User: The target is dihydrofolate reductase from Bacteria candidate phyla.

Target sequence: MNISLIAAMSLQGVIGKDNQLPWHYPEDLKYFRAKTLGHTVVMGRNTFLSLGKPLPKRRNIVLTSNPLPGVECYLNKEDFLAAYRGEGHPDDEEVFVIGGAAAYQSFLADAKRIYLTLVKKEYQGDTYFPAFESDFDLISRDERGELDFLVYERKVF

Starting minibinder sequence: QLFKKIYFLVWAAGAGSENTKEAIKYLEDAIKEIDELKKNETPENKKYIKDYKKVLEEFLEEEKKQ

Here is the predicted structure of the unmutated complex.
């Protein structure tokens, strides 16, 4: 199992304000869908509540102490990983952490790869992507107007 | 909650269907829903909604080509 984080952030690392995205870039939504379709996605409670229902053709995992009807929930990362590893998935299967900030922070130490859309503008926000660059190398940059699609991989020593 | 609903429409677009006819119907319904969502919106929000609708239309065209 390979754990990946997928997020969009501003130049200052903002990923949200008042539990919402401060920007509107349809190309980021297309990228997100293209990367996650057919994979397991893991998210916090507030991120799921923003969706309102599970994303189709993806196994949806919600980390919450207050389980929600109609979606697969685990108390925390450790409970999810224990259950997932017991299922006998391929070694190279990719699992995507899709937010929010607490989920990114929790999975950062386990992540092999970060898919990061850089919005090349400043935005005020209350939620930030965790510091990661000391442990990851930039391996790809795809520049598309106001967005850069970045891929980072964990440093191998 | 307007853009949260739009994000779901784009992220879910066609993905819940096992066949082309169902995927096309889903996309057509999503495009109708996004048109309803814009009816009482500001000019700025209508511009953003138009951009998201264009993405749904691209997905619909891709699905029809299968």
């Amino acid at each position: 199992m390979n754990i990946s984080l997928i997020a969009a952030m501003s130049l200052q690392g903002v990923i949200g304000k008042d539990n919402q995205l401060p920007w509107h870039y349809p190309e980021d939504l297309k990228y997100f869908r293209a990367k996650t379709l057919g994979h397991t996605v893991v998210m916090g409670r507030n991120t799921f509540l923003s969706l309102g229902k599970p994303l189709p053709k993806r196994r949806n995992i919600v980390l919450t102490s207050n389980p929600l009807p109609g979606v697969e929930c685990y108390l925390n990362k450790e409970d999810f990983l224990a259950a997932y590893r017991g299922e006998g998935h391929p070694d190279d299967e990719e699992v995507f952490v899709i937010g929010g900030a607490a989920a990114y922070q929790s999975f950062l130490a386990d992540a092999k790869r970060i898919y990061l859309t850089l919005v090349k503008k400043e935005y005020q926000g209350d939620t930030y992507f965790p510091a990661f660059e000391s442990d990851f190398d930039l391996i790809s940059r795809d520049e598309r107007g106001e967005l850069d699609f970045l891929v980072y991989e964990r440093k191998v020593f | 909650q307007l853009f949260k609903k739009i994000y779901f429409l784009v992220w879910a677009a066609g993905a819940g269907s096992e066949n082309t006819k169902e995927a096309i119907k889903y996309l057509e319904d999503a495009i109708k829903e996004i048109d309803e969502l814009k009816k009482n919106e500001t000019p700025e929000n209508k511009k953003y909604i138009k951009d998201y609708k264009k993405v749904l239309e691209e997905f619909l065209e891709e699905e029809k080509k299968q």

Every structure and binding effect discussed here is computed, and nothing is measured.

Is binding tighter or looser after changing the binder's Val55 to Tyr and Glu58 to Asp?

Expert: Looser, the prediction says. In the parent's third helix, Val55 rests against the target's Pro26 and Lys30, and Glu58 forms a salt bridge with that lysine. The mutant cannot be placed reliably on the target. Tyrosine may be too bulky, or aspartate too short to reach, but the effects cannot be separated. The starting design remains the parent.

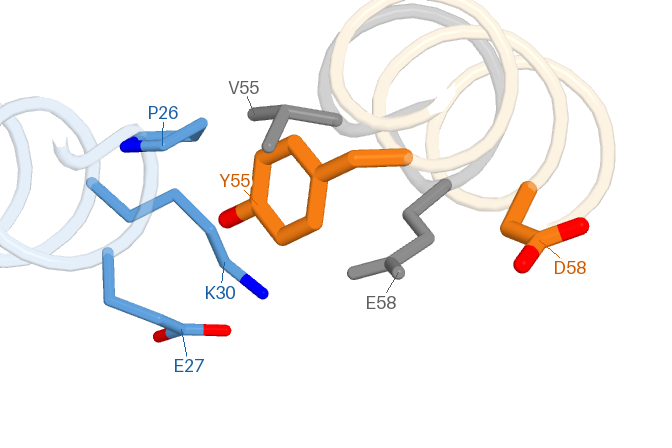
Val55 to Tyr and Glu58 to Asp, overlaid on the parent's pose near the target's Pro26, Glu27 and Lys30, with old side chains gray, new ones orange and target residues blue. Here and below, any dashes link polar atoms that lie close in one sampled model; a bond that most other predictions lack is treated as absent in the text.

User: Does Phe3 to Gln make the binder stick better?

Expert: No, it makes predicted binding worse. Phe3, in the first helix, lies against the target's His24, and with glutamine the binding mode becomes uncertain. A flexible polar side chain probably replaces that ring contact poorly, so Phe3 stays.

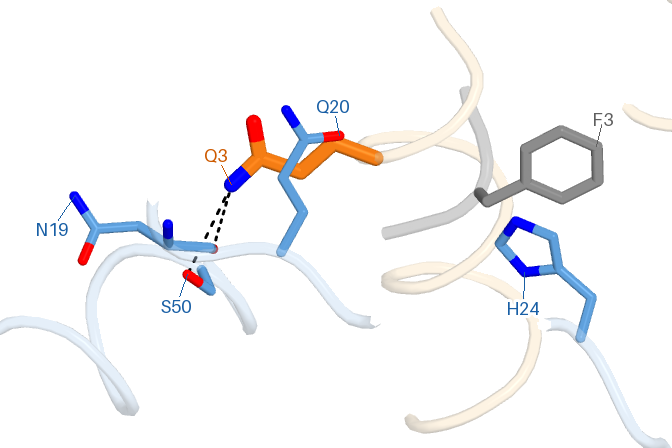
Phe3 to Gln, with the target's Asn19, Gln20, His24 and Ser50.

User: Does Ala13 to Val cost us anything?

Expert: Yes, the model shows a loss of binding. Ala13 sits in the loop after the first helix and makes a backbone hydrogen bond with the target's Arg33. The mutant has no dependable pose. Valine's branching may disfavor the loop shape that bond needs, and the parent keeps alanine.

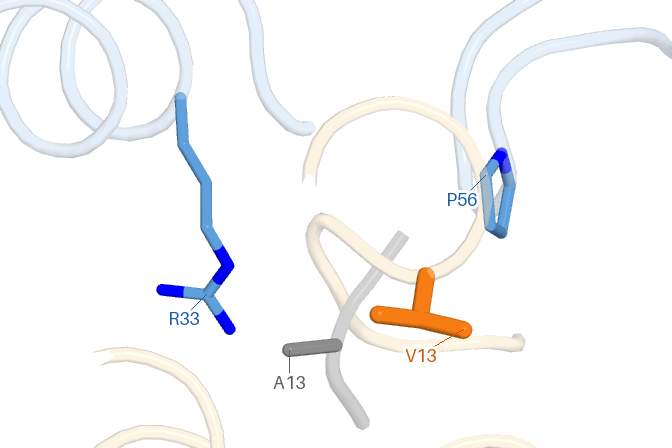
Ala13 to Val, with the target's Arg33 and Pro56.

User: Tighter or looser after Phe59 to Leu?

Expert: Looser, as computed. Phe59, in the third helix, leans on the target's Lys30 and Arg33, whose long side chains can lie along an aromatic face. Leucine is hydrophobic but lacks that face, which may be why the mutant finds no clear placement. It is dropped.

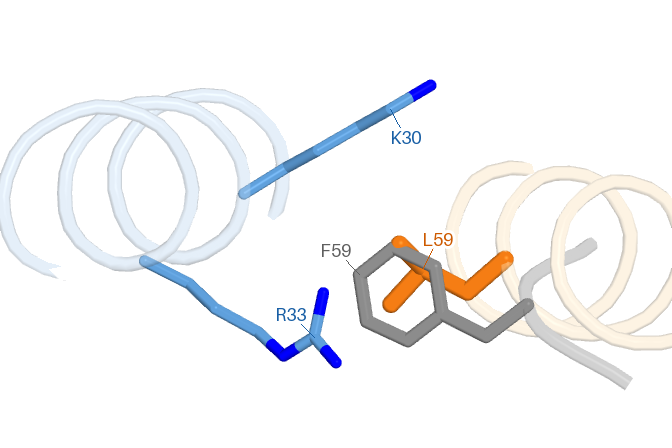
Phe59 to Leu, with the target's Lys30 and Arg33.

User: Would Phe3 to Ser together with Glu18 to Asn improve binding?

Expert: No, binding is expected to worsen. In the parent, Phe3 covers the target's His24, while the loop residue Glu18 only grazes the target's Lys57. The mutant's contacts are too uncertain to read. Losing the ring is a plausible cause, given the glutamine result, but removing the charge could also matter. Neither substitution is kept.

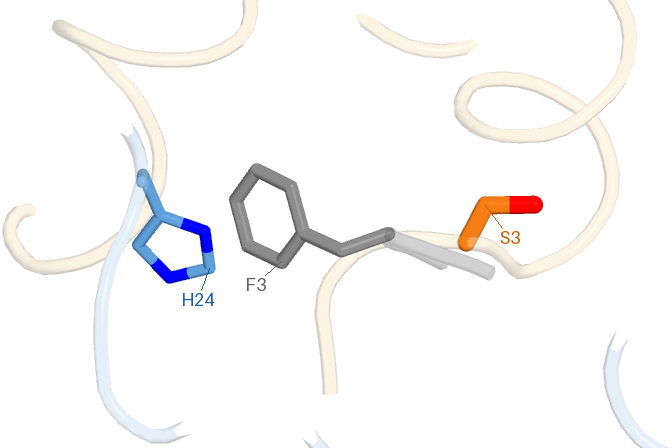
Phe3 to Ser, overlaid on the parent's pose beside the target's His24.

User: Is there a cost to Phe3 to His?

Expert: Yes, a large predicted loss, with no trustworthy pose. Histidine keeps a ring available for the target's His24, but a smaller, more polar one, suggesting that the position needs phenylalanine's hydrophobic surface. The contacts do not explain why it fares worse than glutamine. The parent is unchanged.

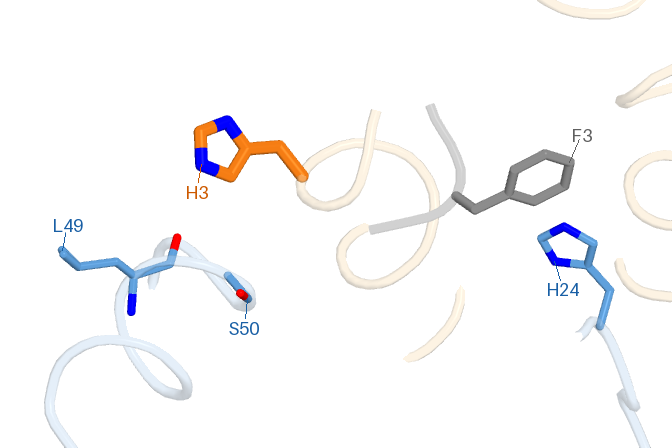
Phe3 to His, overlaid on the parent's pose near the target's His24, Leu49 and Ser50.

User: Tighter or looser after Ala15 to Glu?

Expert: Looser in the prediction. Ala15, in the binder's loop, touches the target's Pro56 and Lys57. An acid might seem suited to this basic neighborhood, yet the glutamate mutant has no well-defined position on the target, and the contacts give no reason. It is set aside.

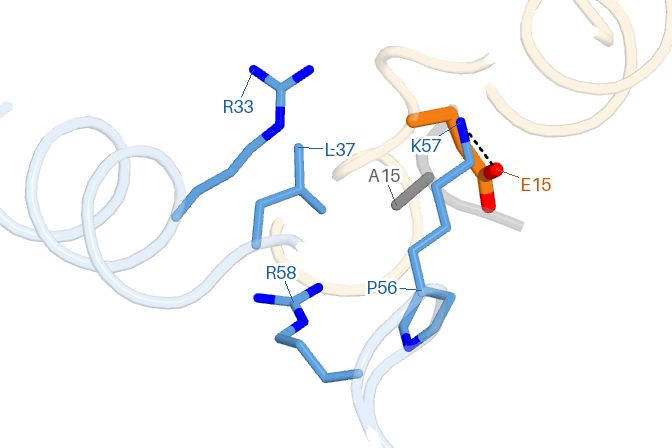
Ala15 to Glu, with the target's Arg33, Leu37, Pro56, Lys57 and Arg58.

User: Does Ala15 to Asp help the binder stick?

Expert: Yes, it improves predicted binding greatly. Where alanine touched the target's Pro56 and Lys57, aspartate meets Leu37 and makes a backbone hydrogen bond with Lys57. The binder's Phe8 also gains contact with the target's Pro54. Since glutamate carries the same charge, the benefit probably depends on aspartate's shorter reach or the loop shape it favors. This mutant becomes the parent.

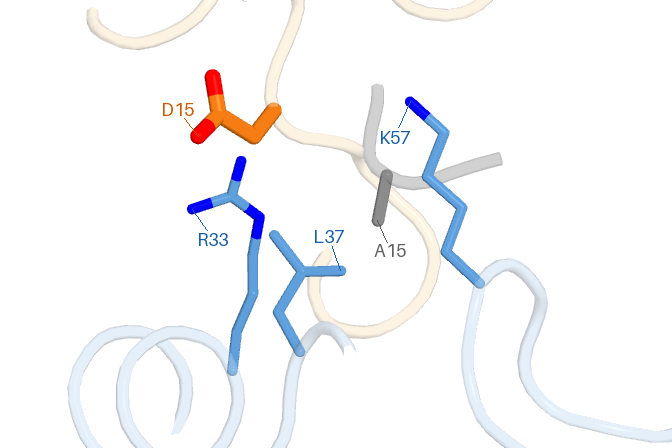
Ala15 to Asp, with the old binder overlaid on the new pose near the target's Arg33, Leu37 and Lys57.

User: Does Phe8 to Tyr cost any binding?

Expert: Yes, a great deal is lost in the model. Phe8, in the first helix, nestles against the target's Lys53, Pro54 and Leu55. Tyrosine adds only a hydroxyl, yet the pose becomes unreliable, and the contacts do not show why. The parent keeps Phe8.

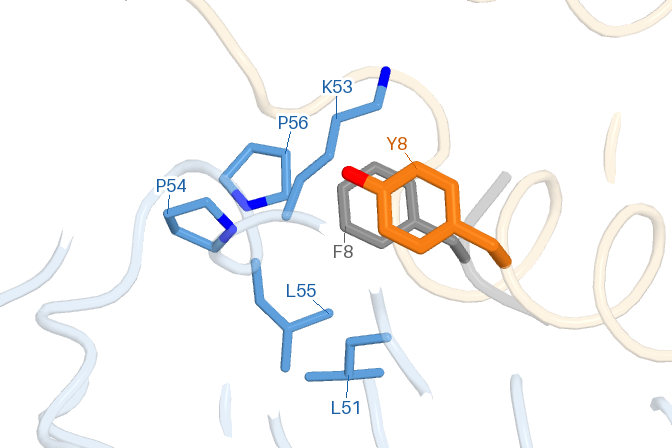
Phe8 to Tyr, with the target's Leu51, Lys53, Pro54, Leu55 and Pro56.

User: Tighter or looser after Trp11 to Ile plus Tyr26 to Glu?

Expert: Tighter, by prediction. Trp11, in the first helix, contacts the target's Leu29, Phe32, Leu51 and Leu55 and hydrogen-bonds to the backbone of Leu29. Isoleucine gives up that bond and Leu51, but keeps the other hydrophobic contacts and a backbone hydrogen bond with the target's Arg58. The binder's Phe8 now reaches Leu51, while its Val10 and Ser17 gain backbone hydrogen bonds with the target's Arg33 and Lys57, respectively.

The smaller side chain may let the helix settle more closely. Binder position 26, in the second helix, has no lasting target contact before or after, but an indirect contribution cannot be excluded. Both substitutions enter the parent.

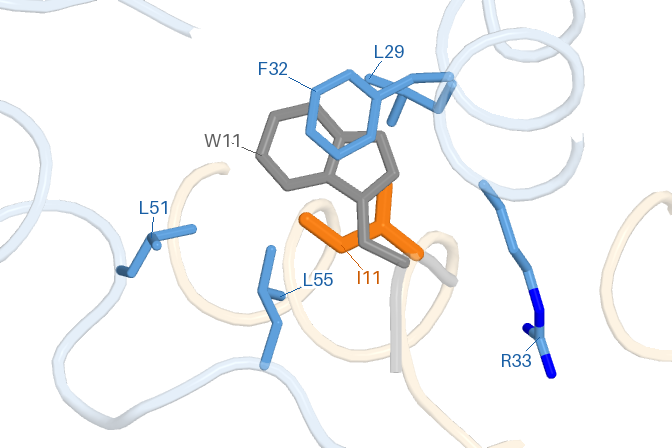
Trp11 to Ile, with the target's Leu29, Phe32, Arg33, Leu51 and Leu55.

User: Does Phe8 to Ser make binding better?

Expert: No, computed binding is far worse. Phe8 now spans the target's Leu51, Lys53, Pro54 and Leu55, whereas serine offers only a hydrogen bond to the backbone of Leu51. The binder's Val10 also loses its bond to the target's Arg33. A small polar contact apparently cannot replace the ring's broad coverage, so Phe8 stays.

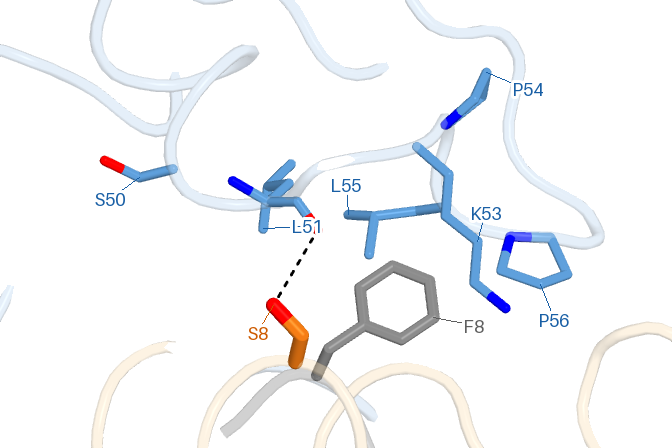
Phe8 to Ser, with the target's Ser50, Leu51, Lys53, Pro54, Leu55 and Pro56.

User: Do Val10 to Ser and Phe59 to Ser cost us anything?

Expert: Yes, the predicted loss is large. Ser10, in the first helix, still touches the target's Leu29 but lacks valine's backbone hydrogen bond with Arg33. Ser59 only brushes the target's Lys30, where phenylalanine covered both Lys30 and Arg33.

Other contacts shift too. The binder's Phe8 loses the target's Leu51, and Ile11 loses its bond to Arg58. The binder's Lys4 trades a hydrogen bond to the target's Asn19 backbone for one to Leu49, Tyr7 gains one to the target's Trp23 backbone, and Ala13 settles against Arg33. These gains seem not to offset the lost hydrophobic surface, though neither substitution can be blamed alone. Both are dropped.

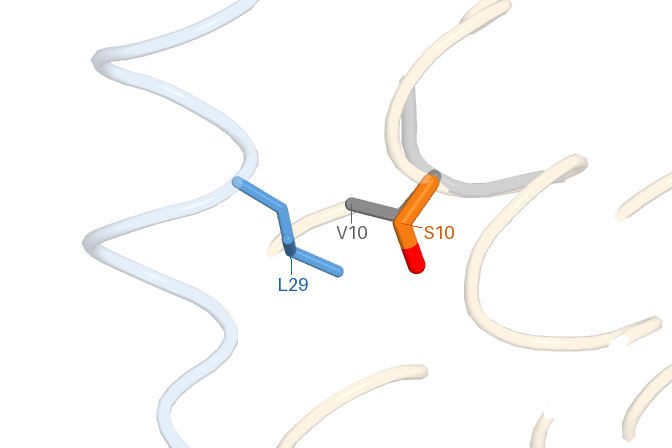
Val10 to Ser, with the target's Leu29.

User: On the current parent, tighter or looser after Phe8 to Tyr?

Expert: Neither, really, in this prediction. Tyrosine keeps the ring's contacts with the target's Leu51, Lys53 and Leu55, and swaps packing against Pro54 for a hydrogen bond to its backbone. The binder's Lys4 loses its bond to the target's Asn19. The same substitution was very costly before Ile11 and Glu26 arrived, so tolerance seems to depend on the surrounding design. With no gain, Phe8 remains.

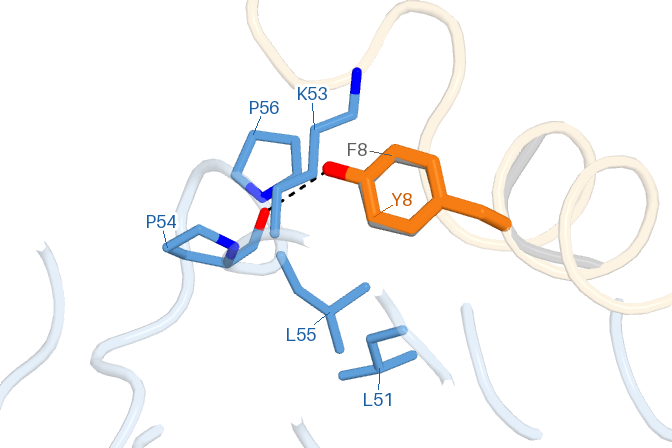
Phe8 to Tyr, with the target's Leu51, Lys53, Pro54, Leu55 and Pro56.

User: Does Tyr7 to Lys together with Phe8 to Tyr make it stick better?

Expert: No, modelled binding stays roughly where it was. Tyr7, in the first helix, lies against the target's Leu21 and Leu29. Lysine keeps the Leu29 contact and hydrogen-bonds to the backbones of Leu21 and Trp23, which may compensate for the missing ring. Tyr8 again bonds to the target's Pro54 backbone and touches Lys53 and Leu55, though no longer Leu51. The bond from the binder's Lys4 to the target's Asn19 is again lost. The parent stands.

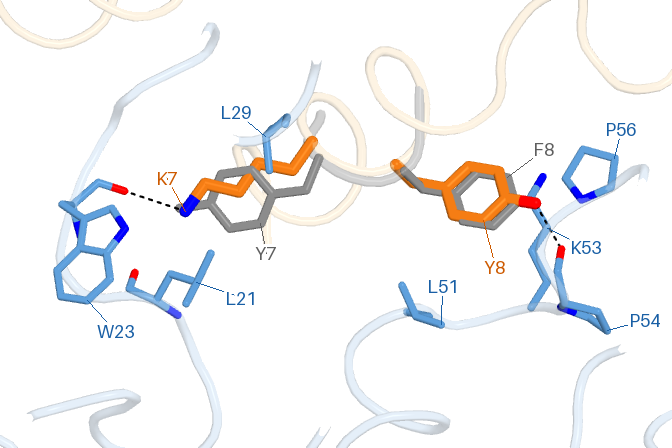
Tyr7 to Lys and Phe8 to Tyr, with the target's Leu21, Trp23, Leu29, Leu51, Lys53, Pro54 and Pro56.

User: Does Lys4 to Gln carry a cost?

Expert: No cost, as predicted binding holds. Glutamine keeps this first-helix position against the target's Ser50 but loses lysine's hydrogen bond to the Asn19 backbone. That bond and the positive charge appear to add little. Lys4 stays, since nothing is gained.

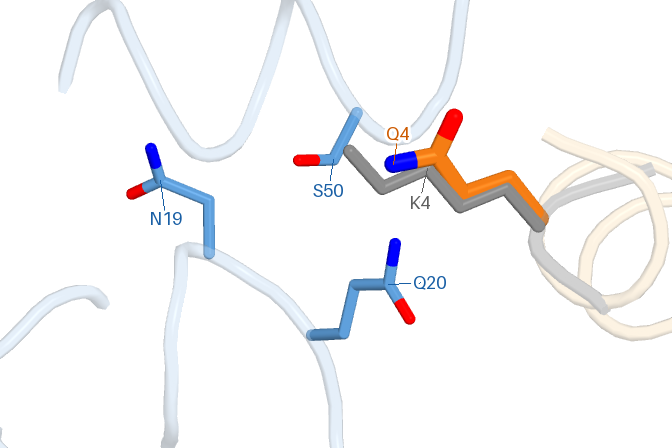
Lys4 to Gln, with the target's Asn19, Gln20 and Ser50.

User: Tighter or looser after Ala13 to Gly and Ser17 to Ala?

Expert: Neither, as computed. These loop positions keep their hydrogen bonds with the target's Arg33 and Lys57, respectively, although the binder's Val10 loses its bond to Arg33. Both positions bond through their backbone, which probably explains why trimming the side chains is tolerated. Neither substitution is carried forward.

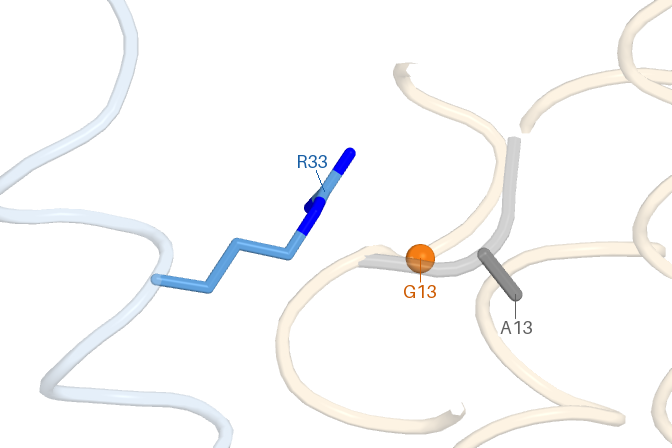
Ala13 to Gly, with the target's Arg33.

User: Which design is best overall?

Expert: The one carrying Trp11 to Ile, Ala15 to Asp and Tyr26 to Glu. It is predicted to bind far better than the starting design, with a confidently modelled interface.

Its sequence is: QLFKKIYFLVIAAGDGSENTKEAIKELEDAIKEIDELKKNETPENKKYIKDYKKVLEEFLEEEKKQ

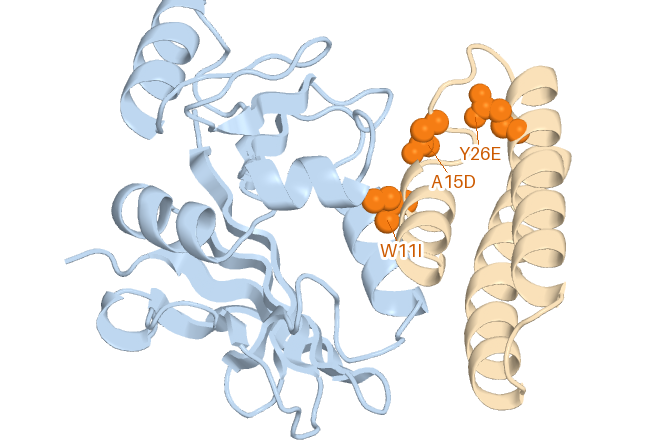
The whole final complex, with the target pale blue, the binder pale orange and the side chains that differ from the start as orange spheres.

User: What does this target want from a binder?

Expert: The predictions favor hydrophobic coverage of the target's Leu29, Phe32, Leu51 and Leu55, supplied by the binder's Phe8, Val10 and Ile11. Position 8 wants an aromatic ring, with phenylalanine the safer choice, while position 11 needs nothing as large as tryptophan.

In the binder's loop, they favor aspartate at position 15, which in the final model forms salt bridges with the target's Arg33 and Arg58. Small residues at positions 13 and 17 preserve the backbone bonds to Arg33 and Lys57.

They also favor keeping the binder's Phe3 against the target's His24, Phe59 against Lys30 and Arg33, and the Val55 and Glu58 pair beside Lys30. Binder positions 4 and 7 look more forgiving. The substitutions to avoid are polar residues at position 3, serine at 8, valine at 13, glutamate at 15, leucine at 59, and serines at 10 and 59 together.